# Shaping a minibinder against a four helix bundle protein

A phenylalanine sits on a loop at one end of an otherwise mostly helical site. It belongs to our target, a four helix bundle protein, and our starting point is a 66-residue minibinder whose two helices both reach that ring.

Target sequence: MSPKGYRKLDAWRKGIEIVEMIYKISKKLPKEERFGLAAQMQRAALSIPSNIAEGYSRGYRKEFQRFCQIALGSCSELETQMIVAKRQKYLSKEEFAKIEDNLDHESRMLMKLIKSLRQKEQST

Starting binder: DDRTDRLYEILEGLQEAFEDFQRRVREIKASGGSGTPDELEEAYDEYEKATDRIFEEFEKAVKEAS

A model of the two together, with the target as the first chain:
């Protein structure tokens, strides 16, 4: 197994794209949010691909599943933060929709990956 | 491929910049000093510059590669 094989995973690649999107919009938030909502969004976004990479690199199926579940939780956390940003009117309708579409796609890929890892664990 | 390698570079750079920023913020707040607002703004400015550079270098490299 390649130590960098996680780079070929669609979930990891999409996670990086989400990080890029979040950095672009979080820098638009008011100065008052720099240490609050903006930083929280950045942390949650970075957590997605970072946990995928960490779980994969540990080399055990159960660990990878666990870290994918942590990444999935970060998707939910980020979606909540995005909803808060929308309610504060920090985001346009278009910005919110694009990021939410990407988060939905990421979540679906992570759920499928978790299911696959669970099934193979049971069959051994 | 080149796109995947650049995505990894962005992640590594952003992760490091974010961790450095948060560590510095924690240190400033732990000091509880009278200069805390100025120090926090300085920490943010350095963080913003680091992340701007990461994204600018990425965009430049992609443009030159095409």

The loop residue is the target's F35, and the binder meets it with F21, V25, L40 and Y44. Along the target's helices, binder F18 lies against A39, Q42, R43 and L46, while binder L14, Y47, T51 and F55 gather around the target's Y23.

All structures and outcomes here come from a structural model, so they are plausible predictions that no experiment has checked. Each variant is built on the best design so far, called the reference, and compared with it. Replacements are always in the binder.

## 1. What do F21Y and Q22R do on the first helix?

Result: A large predicted loss. Y21 keeps the phenylalanine's contact with target F35 and adds a hydrogen bond to the backbone of R34, but binder Y44 loses touch with F35. Where Q22 only grazed the target's A39 and R43, the new arginine puts a positive charge near R43. Repulsion is a plausible cost, though either replacement could be responsible.

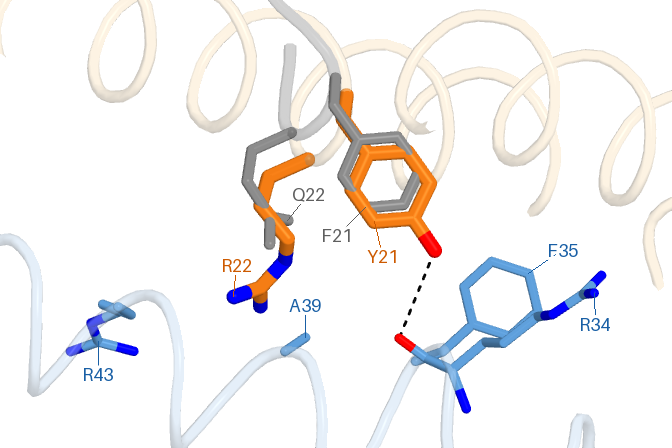
F21Y and Q22R with old side chains in gray, new ones in orange, and target R34, F35, A39 and R43 in blue. Each close-up shows one of several predicted models, with close polar atoms joined by dashes; the text follows the consensus of the predictions, so the two can differ.

## 2. How does the second helix take Y47F and E48N?

Result: The predicted loss is large. Y47 rests against the target's Y23 and Q42 and hydrogen bonds to both. Phenylalanine lacks the hydroxyl and keeps only the packing with Y23. Position 48 trades a faint contact with target K27 for a backbone hydrogen bond to Y23. Elsewhere, binder F55 reaches target V19 and binder L11 leaves target I16. The missing hydroxyl is a likely cause, although it is not tested alone.

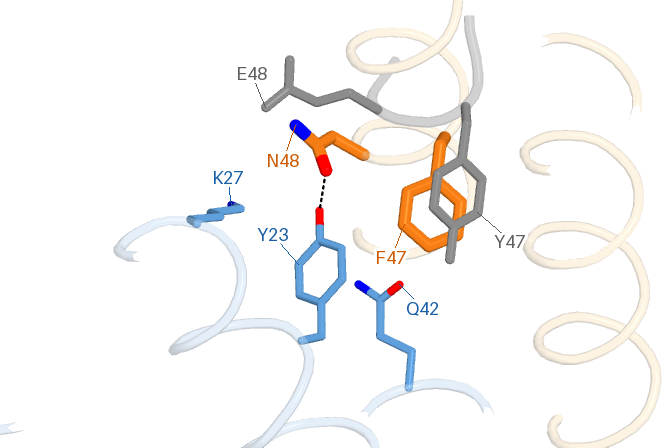
Y47F and E48N beside target Y23, K27 and Q42.

## 3. What happens with Q15V and D45Q, one on each helix?

Result: A predicted gain, and both replacements enter the reference. Valine gives up the hydrogen bond from Q15 to target S50 and only brushes L46 and S50. Q45 comes just within reach of target R34, whereas D45 had no stable partner, and binder E41 now forms a salt bridge with R34. That bridge may help, and a small nonpolar side chain may suit the surroundings of L46, but the credit belongs to the pair.

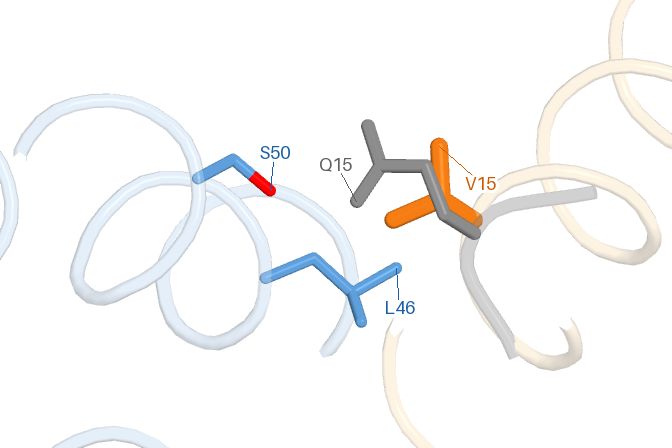
Q15V with target L46 and S50.

## 4. What comes of pairing L40I with Y47F?

Result: This pair brings a large predicted loss. In the reference, these second-helix positions meet different parts of the target: L40 touches F35, and Y47 hydrogen bonds to Y23 and Q42. The variant cannot be placed reliably on the target, so there are no new contacts to interpret. It does share the loss of the Y47 hydroxyl with variant 2.

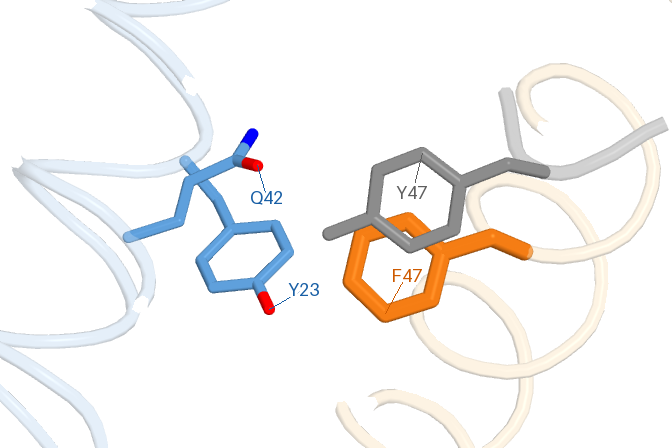
Y47F with target Y23 and Q42.

## 5. How do L40A and Y47Q fare at the same positions?

Result: Again, a large predicted loss. Alanine removes most of the side chain that met target F35, and glutamine offers hydrogen bonding without the ring that lay against target Y23 and Q42. Reduced packing is a reasonable guess, but the model finds no trustworthy arrangement of the complex to check it against.

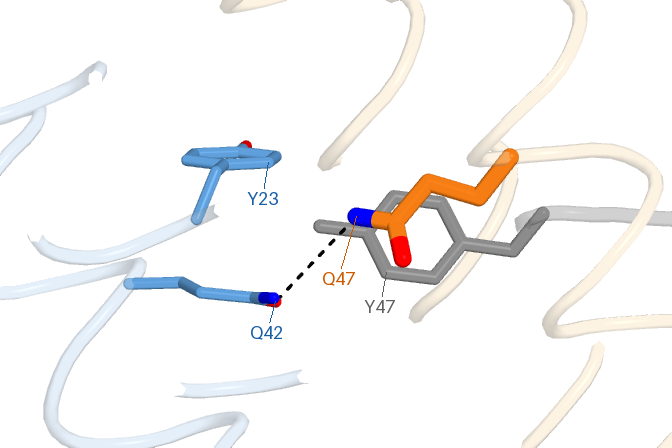
Y47Q alongside target Y23 and Q42.

## 6. What do L11I and F21Y change along the first helix?

Result: The model predicts a large loss. L11 fits against the target's W12, I16 and P49. Isoleucine, which branches closer to the backbone, touches I16 and V19 instead. Y21 stays on target F35, while binder Y44 again loses that contact. New packing by binder T4, V15 and F58 does not compensate. Leucine's shape may matter here, but F21Y also appears in variant 1 and remains a suspect.

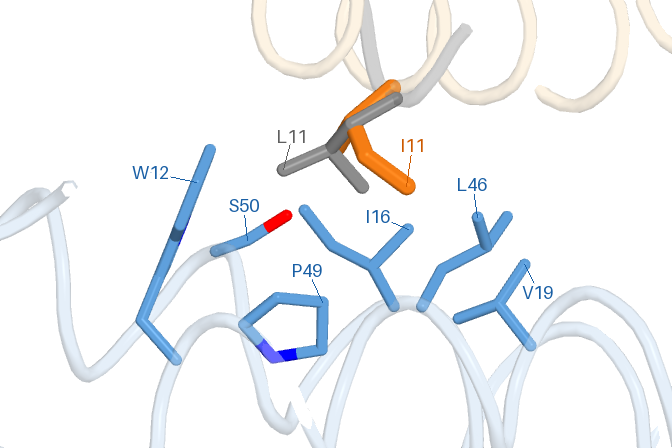
L11I among target W12, I16, V19 and P49.

## 7. What is the effect of F55L and F58Y, late in the second helix?

Result: The pair gives a predicted gain and is carried forward with Q15V and D45Q. The smaller L55 keeps the contacts with target E20 and Y23, so these do not require a ring. Y58 retains the packing against target E20 and extends it to I16.

Binder V15 now settles against target L46, and binder E48 makes a backbone hydrogen bond to target K27. Less favorably, binder E59 approaches the like charge of target E20, and binder Y44 leaves F35. A better overall fit may outweigh those costs. It also shows that losing the Y44 contact, as both F21Y variants do, need not mean a loss overall.

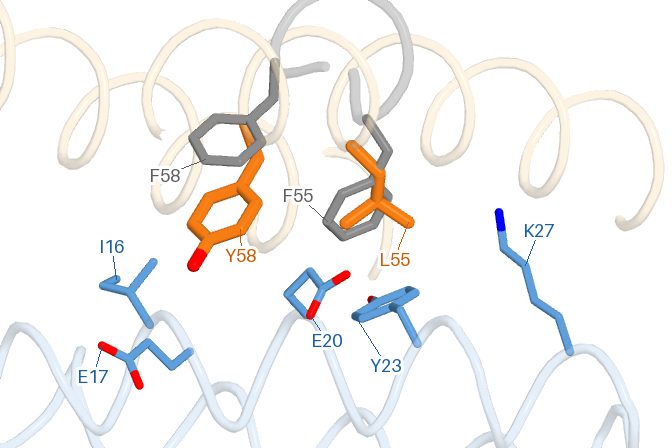
F55L and F58Y facing target I16, E20, Y23 and K27.

## 8. How does the reference respond to L7A and Q45G?

Result: With a predicted loss. On the first helix, A7 still touches target W12, as leucine did, and adds I16, so its contacts do not explain the outcome. G45 drops the light contact with target R34, and the links from binder E41 to R34 and from binder E48 to K27 disappear. Glycine tends to loosen helices, which could account for those changes.

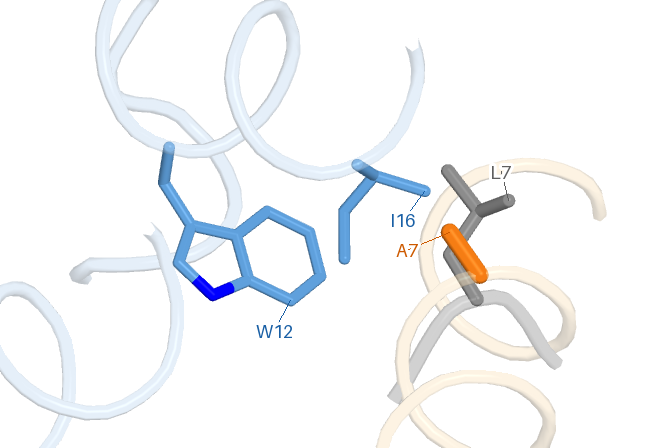
L7A next to target W12 and I16.

## 9. What about L7F together with E41L?

Result: A loss is predicted. F7 takes over the leucine's packing against target W12 without finding another partner. On the second helix, L41 only skims target R34, where glutamate made a salt bridge. Removing that charge pair is the most visible cost, though the bulkier ring at position 7 may contribute.

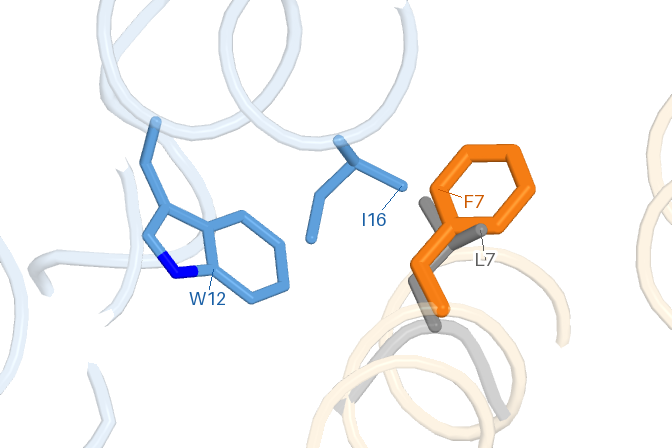
L7F with target W12 and I16.

## 10. Where do L7G and F21L lead?

Result: To a predicted loss. With no side chain, G7 gives up the packing against target W12 and scarcely reaches W12 or I16. L21 maintains contact with target F35. Binder L14 and Y44 pick up target L46 and F35 respectively, while binder E48 loses its hydrogen bond to K27. An uncovered W12 and a more flexible first helix are plausible reasons.

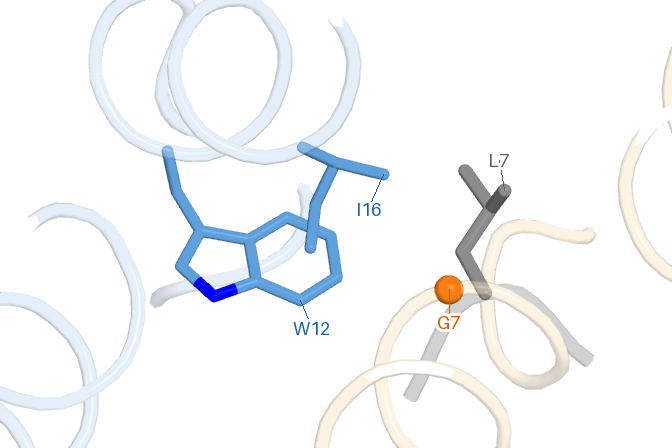
L7G near target W12 and I16.

## 11. And if L7G comes with F21V?

Result: This too is a predicted loss. G7 again leaves only faint contact with target W12 and I16, and the short V21 hardly reaches target F35, which phenylalanine lay against. The changes elsewhere match variant 10. Both losses are of broadly similar size, which points toward the shared glycine without clearing either replacement at position 21.

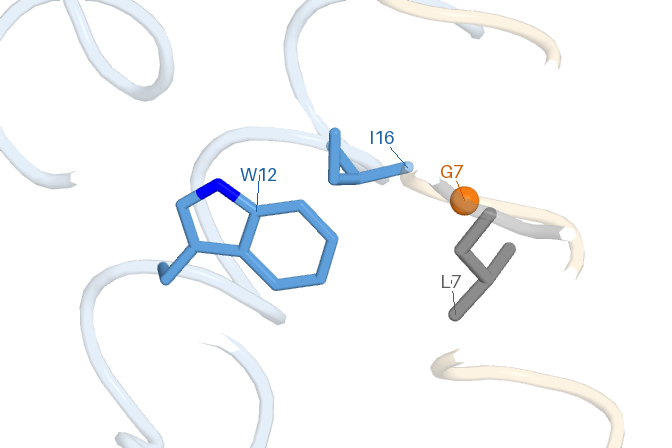
L7G shown with target W12 and I16.

## 12. What do L14I and F18D do in the middle of the first helix?

Result: They produce a large predicted loss. I14 keeps the leucine's contact with target Y23 and adds L46. F18 spreads across the target's A39, Q42, R43 and L46, but aspartate retains only L46 and makes no salt bridge with R43. Glutamine and arginine have carbon stems that a ring can lie on, so this patch probably favors nonpolar bulk more than its sequence suggests.

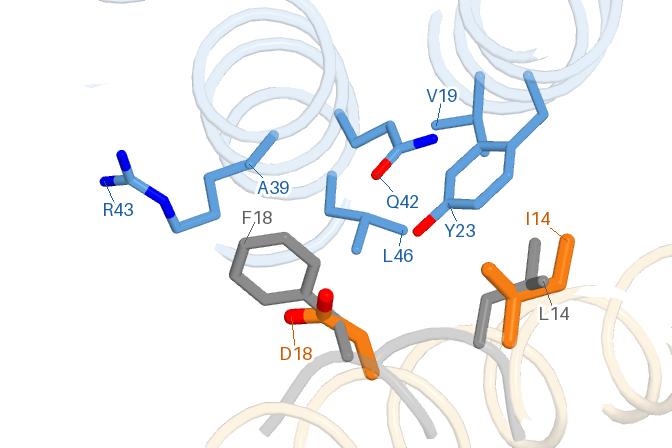
F18D and L14I with target Y23, A39, Q42, R43 and L46.

## 13. How do T4E and E59W play out near the ends of the chain?

Result: The prediction is essentially unchanged, and the reference stays. E4 keeps the threonine's contact with target R7 and adds packing and a salt bridge with R13. W59 has no lasting partner, removing both the glutamate's salt bridge with target K24 and its unfavorable approach to E20. These effects may cancel, or both positions may matter little.

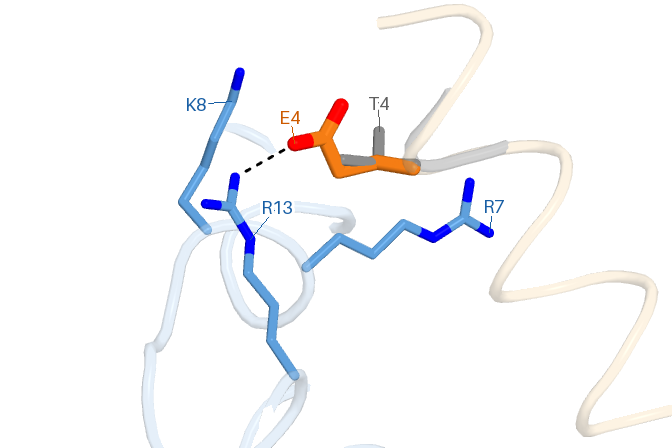
T4E beside target R7, K8 and R13.

## 14. What follows from F18Y and L55K?

Result: A large predicted loss follows. Y18 preserves the phenylalanine's packing and adds a hydrogen bond to the backbone of target A39. K55, however, abandons the leucine's packing against target E20 and Y23, merely grazing E20 and K24. Binder E48 and E59 also lose their links to target K27 and K24. The contacts implicate the lysine, though a cost from burying the new hydroxyl cannot be excluded.

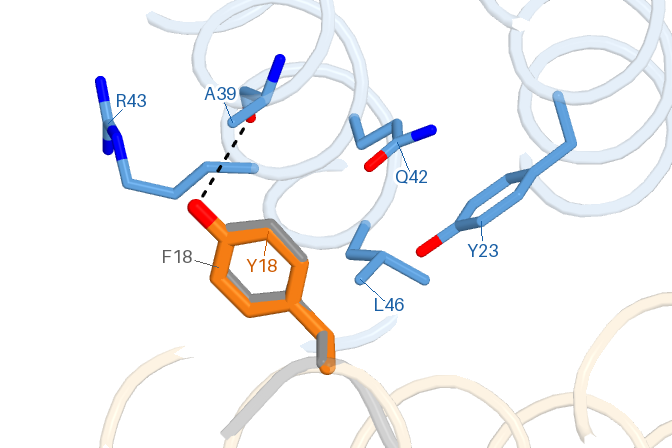
F18Y against target A39, Q42, R43 and L46.

## 15. How does F18T combine with E41R?

Result: The outcome is a large predicted loss. Of the target patch under F18, threonine reaches only L46. R41 reverses the charge that paired with target R34 and finds no stable contact. The binder also shifts: its T4 and L7 leave target R7 and W12, its D5 swaps R7 for K8 and R13, and its Y8 meets R13. Weakening a hold on each helix may let it slide.

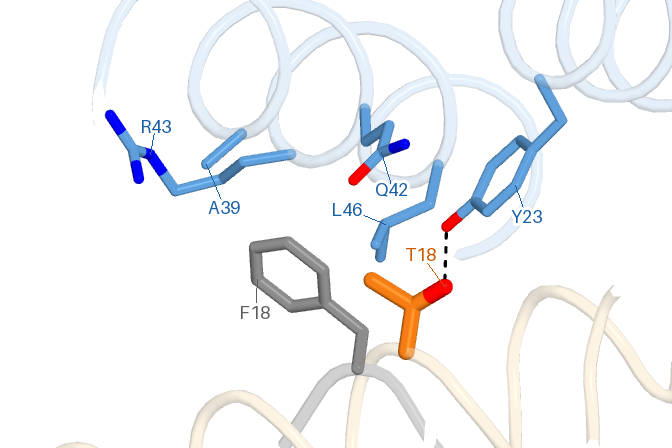
F18T with target A39, Q42, R43 and L46.

## 16. What if those positions take F18L and E41P?

Result: The model returns a large loss. L18 holds on to target R43 and L46 but misses A39 and Q42, and binder L14 gains contact with L46. P41 gives up the salt bridge with target R34 and may distort the second helix. Nonpolar character alone may be insufficient at position 18, but the proline clouds that reading.

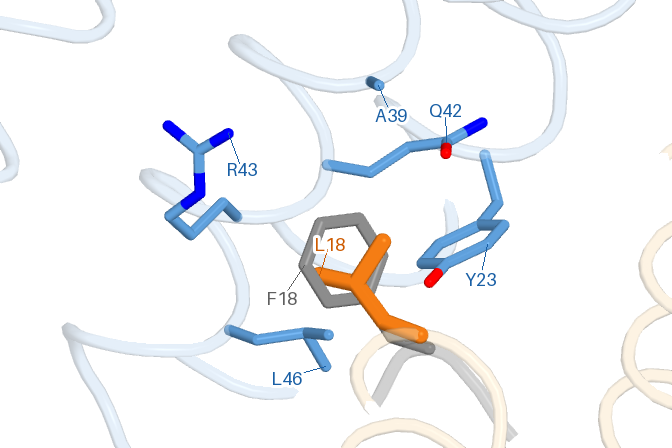
F18L facing target A39, Q42, R43 and L46.

## 17. What do L7K and V15I bring to the first helix?

Result: A predicted loss. I15 meets target L46 just as valine does, whereas K7 loses the leucine's contact with target W12. The neighbors rearrange: binder T4 and D5 leave target R7, D5 pairs with K8 and R13, and binder Y8 trades target Y6 for R13. Lysine is probably a poor match for a tryptophan surrounded by positive charges, although its effect is not isolated.

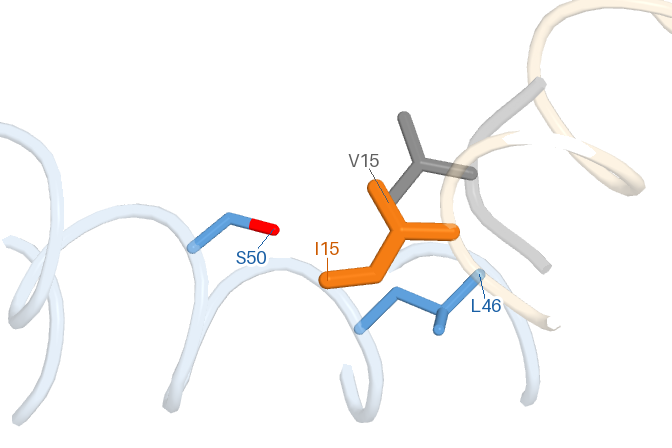
V15I beside target L46 and S50.

## 18. How do L7W and L11N fare a helical turn apart?

Result: Together they give a large predicted loss. W7 keeps the contact with target W12 and adds R13. N11 retains target I16 but loses the leucine's contacts with W12 and P49. A polar amide probably suits this nonpolar patch poorly. Isoleucine loses the same partners in variant 6, which supports a role for leucine's shape.

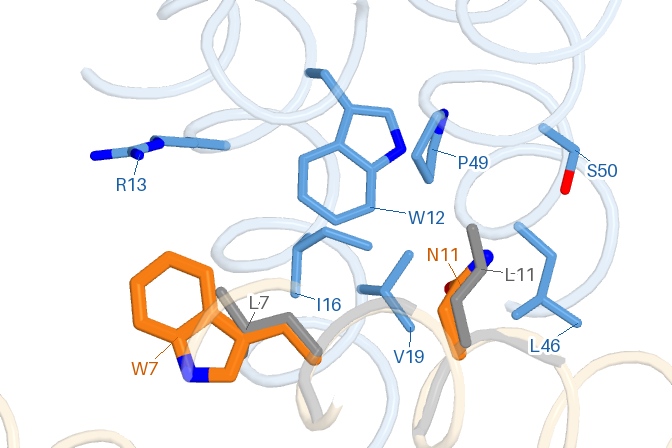
L11N and L7W among target W12, R13, I16 and P49.

## The best design and what this target wants

The best design is variant 7, carrying Q15V, D45Q, F55L and F58Y. It is a large predicted gain over the start, and its interface is modelled with confidence.

Final binder: DDRTDRLYEILEGLVEAFEDFQRRVREIKASGGSGTPDELEEAYQEYEKATDRILEEYEKAVKEAS

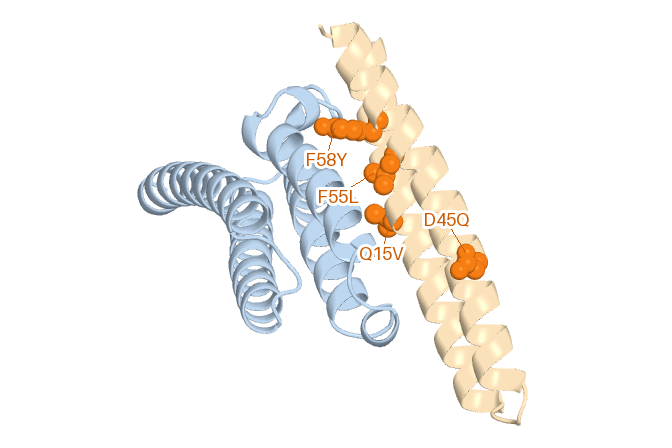
The final complex, with the target in pale blue, the binder in pale orange, and Q15V, D45Q, F55L and F58Y as orange spheres.

Because the replacements come in pairs, preferences at single positions are inferences. The predictions favor a binder built around a phenylalanine at 18 spanning the target's A39, Q42, R43 and L46, a tyrosine at 47 hydrogen bonding to Y23 and Q42, and a leucine at 11 fitting against W12, I16 and P49.

Around that center, they favor leucine at 7 for target W12, valine at 15 for L46, and leucine at 55 with tyrosine at 58 along I16, E20 and Y23. At the target's loop, the binder's nonpolar F21, V25 and L40 cover F35, while its E41 pairs with R34 beside a neutral Q45.

The predictions argue against smaller side chains at binder position 18, removing the hydroxyl at 47 or adding one at 21, and placing glycine or proline in the helices. Positive charges at 7, 22, 41 and 55 all accompany losses on this arginine- and lysine-rich surface. Extra hydrogen bonds or salt bridges are no guarantee of a gain, and the favored designs keep the central packing intact while adjusting the fit around it.